The site considered here, on a DUF7848 domain-containing protein from Actinomycetes, poses a problem of mixed chemistry. Its helical surface sets hydrophobic side chains among glutamates and an arginine, with a short loop alongside. A binder must cover the nonpolar groups without burying the neighboring charges unpaired.

Target sequence: MLNWTISHDSAPDAPPTRHMFRCLGEDEDGKPCGAEGPVVEDFQEAQCWPFEHLREHQDHRSFAHVAEVPWLMIPEEEPS

Starting antibody Fv: VH: EVQLQQSGPVLVKPGASVKISCKASGYDFTYLNMHWVRQSNGKSLEWIGRIVPYDGGTSYKHNFKDKASLTVDKSSSTAYMELHSLTSEDSAVYYCARFLFSYWGQGTTLTVSS VL: QAVVTQESALTTSPGETVTLTCRSSTGAVTTKNMPNWVQEKPDHLFTGLIAGTSFRLPGVPARFSGSLIGDKAALTITGAQTEDEAIYFCALYFNTVDVFGGGTKLTVL

HC and LC mark the binder's heavy and light chains, and residues without either prefix belong to the target. Numbering is sequential along each chain rather than by an antibody scheme. All structures and binding outcomes are computed, not measured. Each mutant is built on and compared with the best design so far, called the reference.

## Mutant 1: HC His35

HC His35, in CDR-H1, only grazes Glu52 and changes to Asn. The predicted binding affinity holds steady, and the starting design remains the reference. The asparagine makes no lasting target contact, while HC Arg50 now lies near the like charge of Arg55. The histidine's marginal contact probably contributes little.

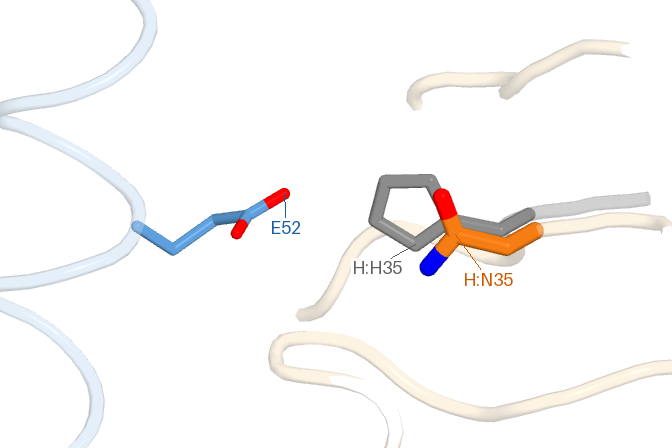
HC His35 to Asn beside Glu52, with the old side chain gray, the new one orange and target residues blue, as in all close-ups. Throughout, dashed lines are the polar contacts of just the one model drawn; a bond that most other predictions lack is treated as absent in the text.

## Mutant 2: HC Leu100

HC Leu100, in CDR-H3, rests against Cys48, Phe51 and Glu52 and changes to Phe. The mutant's computed affinity is about maintained, so the change is not kept. The ring packs only on Phe51. HC Asn33 gains a hydrogen bond from its backbone to Glu52, while HC Leu32 leaves Pro38 and HC Phe99 leaves Trp49. Either hydrophobic residue seems acceptable here.

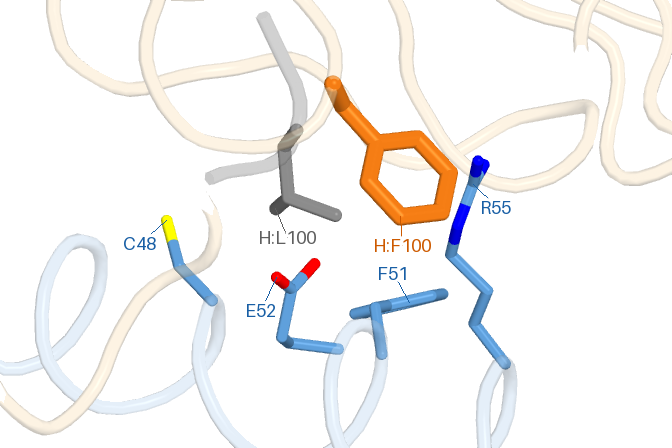
HC Leu100 to Phe, with Cys48, Phe51, Glu52 and Arg55.

## Mutant 3: LC Phe55 and Pro58

In CDR-L2, LC Phe55 changes to Met and LC Pro58 to Glu. The phenylalanine covers Gln47, Cys48 and Phe51, and the proline lies against Gln44, Glu45 and Cys48. In a word, predicted binding is worse, and the reference stands. The model cannot place this mutant reliably. Losing a flat aromatic surface could be responsible, as could bringing a carboxylate toward Glu45.

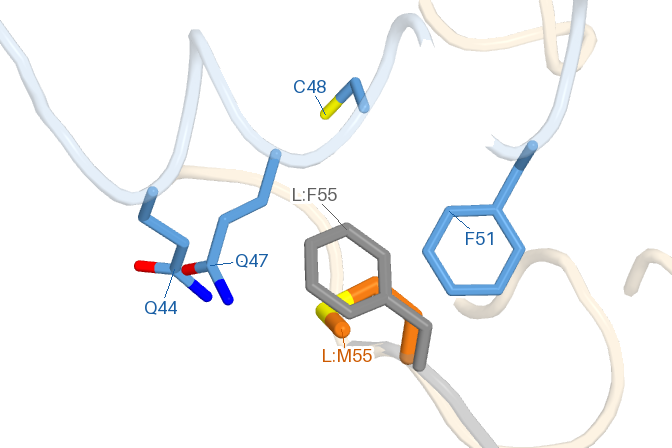
LC Phe55 to Met, overlaid on the reference pose, with Gln44, Gln47, Cys48 and Phe51.

## Mutant 4: LC Arg56 and Asp98

LC Arg56, whose backbone hydrogen-bonds to Gln44 from CDR-L2, changes to Lys. LC Asp98, which forms a salt bridge with Arg55 from CDR-L3, changes to Trp. With both in place, the binder is predicted to underperform the reference, and neither is kept. No trustworthy pose emerges. Lysine preserves the charge and could make the same backbone bond, so the loss of the acid is the likelier cause, though this pair cannot establish it.

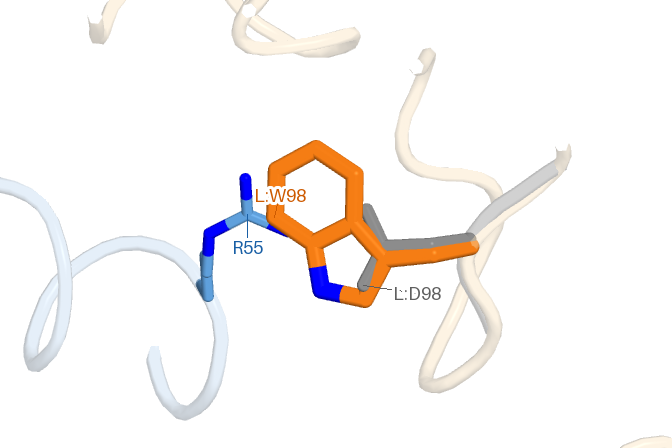
LC Asp98 to Trp, superimposed on the reference pose, with Arg55.

## Mutant 5: HC Val52 and Phe99

HC Val52, in CDR-H2, has no stable target contact and changes to Asp. HC Phe99, in CDR-H3, packs against Cys48, Trp49 and Glu52 and changes to Asn. The predicted affinity improves, and this mutant becomes the reference.

HC Asp52 also stays clear of the target. HC Asn99 hydrogen-bonds to the backbone of Cys48 and still touches Glu52. Packing is lost between HC Tyr31 and Glu36, HC Leu32 and Pro38, and HC Leu100 and Glu52. A small amide may suit the charged edge of this patch better than a phenyl ring, but neither change is tested alone.

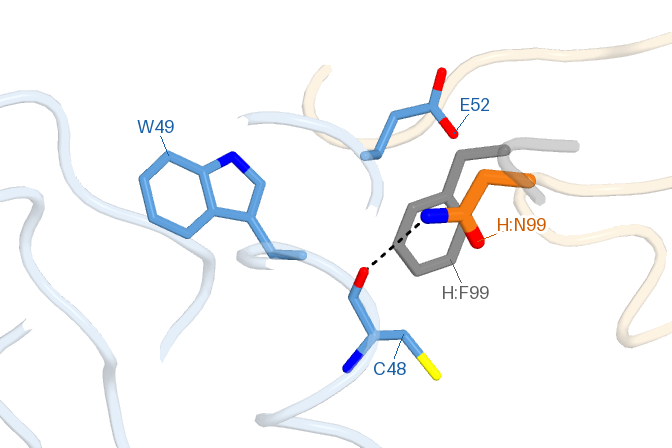
HC Phe99 to Asn, with Cys48, Trp49 and Glu52.

## Mutant 6: LC Asp98

LC Asp98, the salt-bridge partner of Arg55, changes to Trp, this time alone. The computed affinity decreases sharply, and the reference is unchanged. Again the binding geometry cannot be assigned with confidence. This substitution is enough to do the damage, probably because a bulky neutral indole cannot balance the arginine's charge and may crowd it.

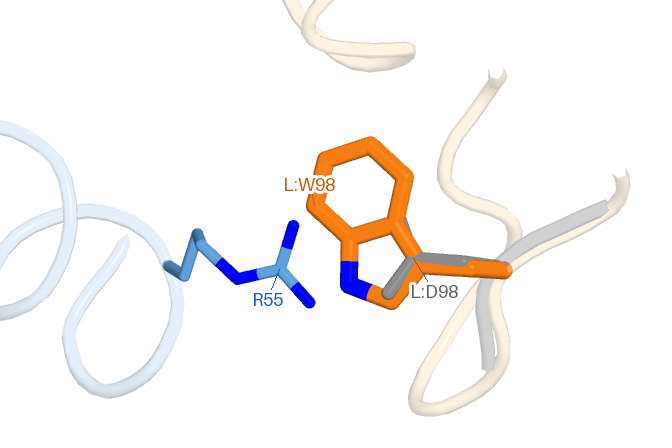
LC Asp98 to Trp near Arg55, with the mutant placed on the reference pose.

## Mutant 7: HC Arg98

HC Arg98, in CDR-H3, forms a salt bridge with Glu45 in the current reference and changes to Asn. The predicted effect is best summed up as neutral, and the change is not adopted. The asparagine has no persistent target contact, and the binder takes a different pose. This ion pair appears dispensable, although the new pose may mask the cost of losing it.

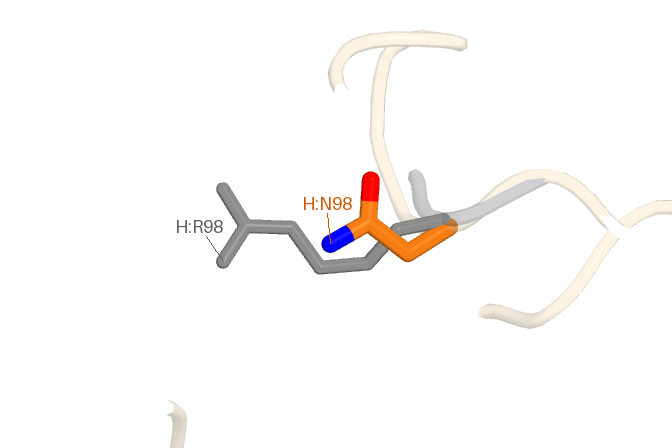
HC Arg98 to Asn, with the reference binder laid onto the new pose and no target residue near enough to draw.

## Mutant 8: LC Tyr93 and Asp98

In CDR-L3, LC Tyr93 changes to Arg and LC Asp98 to Ser. The tyrosine packs on Arg55 and hydrogen-bonds to its backbone, while the aspartate pairs with its charge. With these changes, the binder is expected to fall far short of the reference, which is retained. The model finds no convincing pose. Removing an acid and adding a cation beside Arg55 plausibly turns attraction into repulsion, though the share of each change is unknown.

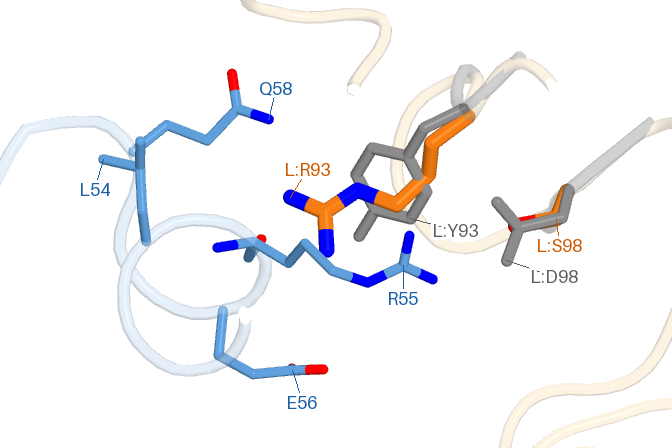
LC Tyr93 to Arg and LC Asp98 to Ser, overlaid on the reference pose, with Leu54, Arg55, Glu56 and Gln58.

## Mutant 9: HC Tyr27

HC Tyr27, in CDR-H1, just brushes Glu45 and changes to Asn. The modelled affinity stays about level, so the reference stands. The asparagine holds no regular target contact. HC Asp28 now packs on Pro38 but approaches the like charge of Glu45, and HC Tyr31 regains Glu36. The HC Arg98 salt bridge and the HC Asn99 bond to Cys48 disappear. These gains and losses may roughly cancel.

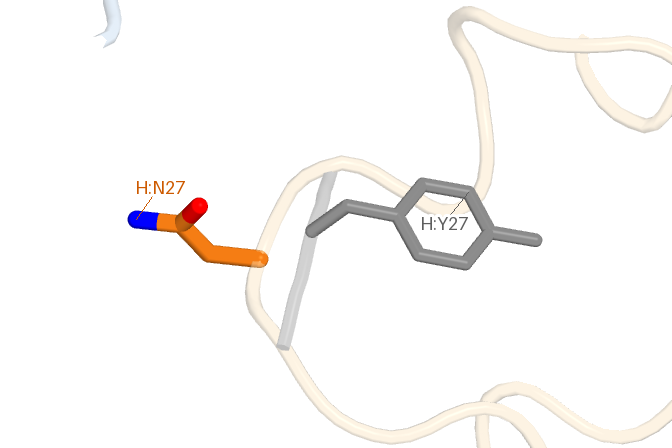
HC Tyr27 to Asn, with the reference binder superimposed on the new pose and no target residue within drawing range.

## Mutant 10: LC Met34 and Thr96

LC Met34, in CDR-L1, lies against Phe51 and Arg55 and changes to Phe. LC Thr96, in CDR-L3, has no steady contact with the target and changes to Lys. The predicted affinity increases, and both changes enter the reference.

LC Phe34 keeps the methionine's partners and also reaches Leu54, whereas LC Lys96 makes no lasting contact. A rigid ring could fill this nonpolar patch more fully and lie favorably against the arginine, but a contribution from the lysine cannot be excluded.

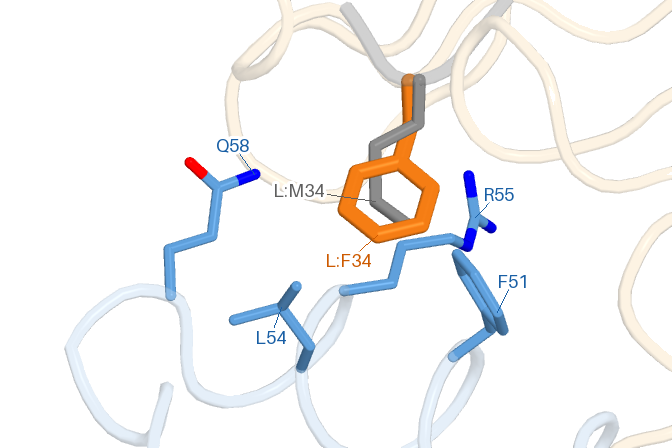
LC Met34 to Phe, with Phe51, Leu54, Arg55 and Gln58.

## Mutant 11: HC Tyr27 and Leu32

In CDR-H1, HC Tyr27, at the fringe of Glu45, changes to Arg, and HC Leu32, now resting on Trp49, changes to Ile. The computed verdict is worse binding, and both are dropped.

HC Arg27 hydrogen-bonds to the backbone of Val39 but sits near the positive Arg18. HC Ile32 packs on Pro38 instead of Trp49. HC Asp28 gains Pro38, and the HC Leu100 backbone bonds to Glu52, but HC Arg98 loses Glu45 and HC Asn99 loses Cys48 and Glu52. Charge repulsion and the disturbed CDR-H3 contacts may outweigh the gains.

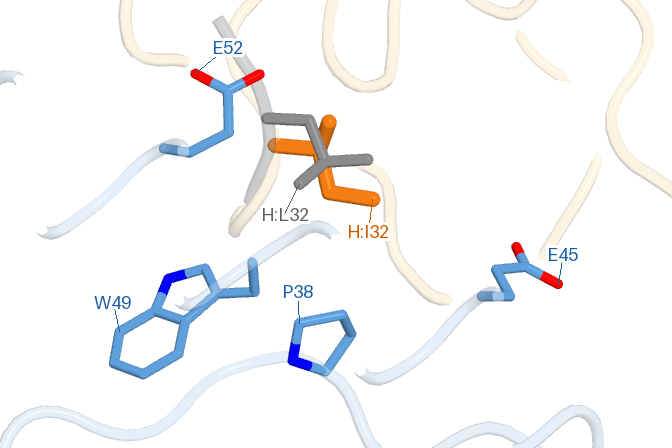
HC Leu32 to Ile, with Pro38, Glu45, Trp49 and Glu52.

## Mutant 12: HC Tyr31 and LC Tyr93

HC Tyr31, which covers loop residues Gly37 and Pro38 from CDR-H1, changes to Gln. LC Tyr93, which packs on Arg55, changes to Glu. So altered, the binder is predicted to trail the reference by a wide margin, and it is set aside. Its placement on the target is uncertain. Although glutamate could in principle pair with Arg55, it may be repelled by Glu56, and the loss of either aromatic ring could also matter.

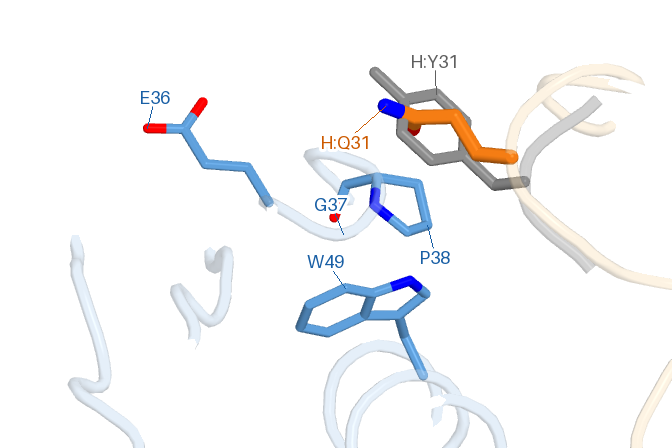
HC Tyr31 to Gln, with Glu36, Gly37, Pro38 and Trp49.

## Mutant 13: HC Tyr31

HC Tyr31, lying over Gly37 and Pro38, changes to Trp. The predicted affinity declines, so the tyrosine stays. The indole keeps these contacts and extends to Glu36. The contacts do not explain the decline, but they show that wider coverage need not help.

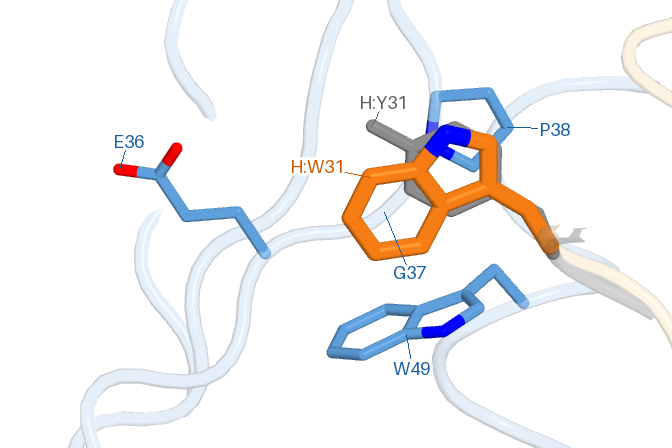
HC Tyr31 to Trp, with Glu36, Gly37, Pro38 and Trp49.

## Mutant 14: HC Asn33

HC Asn33, in CDR-H1, packs on and hydrogen-bonds to Glu52, and it changes to His. The mutant's computed affinity rises, making it the reference. The histidine bonds to Glu52 through its own backbone and packs on both Glu52 and Glu56. An imidazole probably suits these acids because it offers a broader surface while remaining polar.

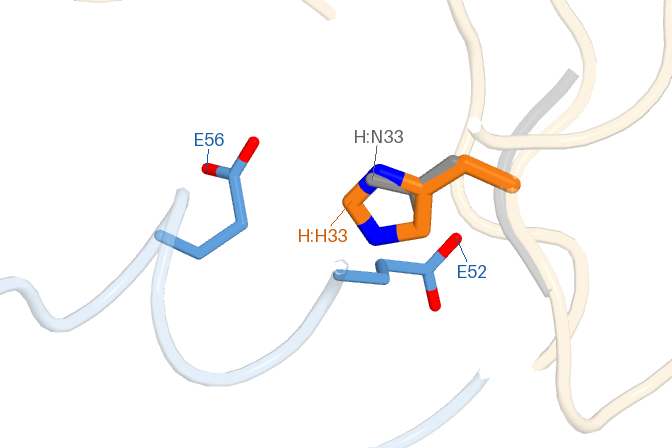
HC Asn33 to His, with Glu52 and Glu56.

## Mutant 15: HC Leu32

HC Leu32, which rests on Trp49, changes to His. In a word, predicted binding is better, and the change is carried forward.

HC His32 packs on Glu52 and hydrogen-bonds to it, and HC Leu100 regains contact with the same residue. HC His33 gives up Glu52 while staying on Glu56, and the salt bridge from HC Arg50 to Glu56 is lost. The benefit likely comes from offering Glu52 a polar side chain, which leucine cannot do.

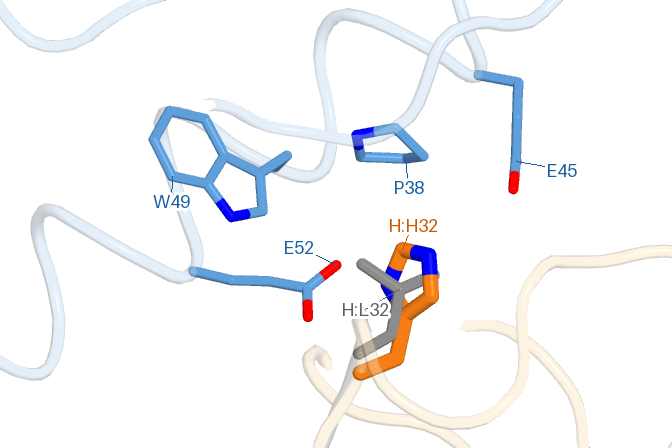
HC Leu32 to His, with Pro38, Glu45, Trp49 and Glu52.

## The resulting design

Mutant 15 is the best design overall, with a confidently modelled interface and predicted binding far better than that of the start. It carries HC Leu32 to His, HC Asn33 to His, HC Val52 to Asp, HC Phe99 to Asn, LC Met34 to Phe and LC Thr96 to Lys.

Final sequences: VH: EVQLQQSGPVLVKPGASVKISCKASGYDFTYHHMHWVRQSNGKSLEWIGRIDPYDGGTSYKHNFKDKASLTVDKSSSTAYMELHSLTSEDSAVYYCARNLFSYWGQGTTLTVSS VL: QAVVTQESALTTSPGETVTLTCRSSTGAVTTKNFPNWVQEKPDHLFTGLIAGTSFRLPGVPARFSGSLIGDKAALTITGAQTEDEAIYFCALYFNKVDVFGGGTKLTVL

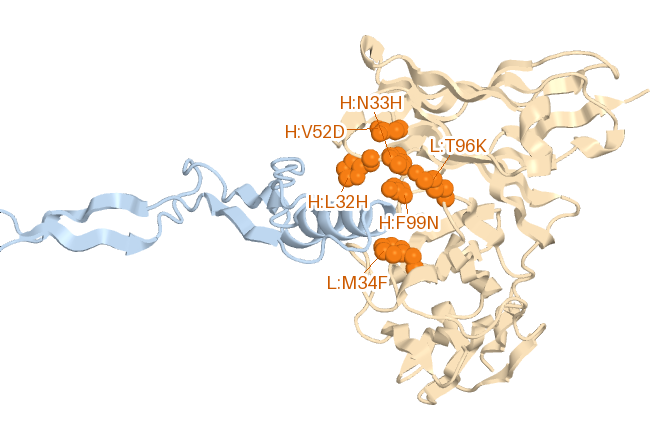
The whole final complex, with the target pale blue, the binder pale orange and side chains that differ from the start as orange spheres.

## What the target asks of a binder

The predictions favor an acid at LC 98 facing Arg55, flanked by aromatic rings at LC 93 and LC 34. They favor hydrophobic cover for Cys48, Phe51 and Leu54, supplied jointly by LC Phe34, LC Phe55, LC Pro58 and HC Leu100, where Phe is also tolerated. Around Glu52 and Glu56 they favor polar side chains: His at HC 32 and HC 33, each supported by a single change, and Asn at HC 99, which is tested only in a pair and bonds to Glu52 in the final model.

HC Tyr31 suits the loop at Gly37 and Pro38, while the backbones of LC Arg56 and LC Lys32 hold Gln44 and Gln58 at the edges. The salt bridges to Glu45 and Glu56 appear less important than the one to Arg55.

The predictions disfavor Trp at LC 98 or HC 31. From paired changes, and so less certainly, they also argue against charged replacements for LC Tyr93, a cation at HC 27 near Arg18, and trading the CDR-L2 phenylalanine and proline for methionine and glutamate.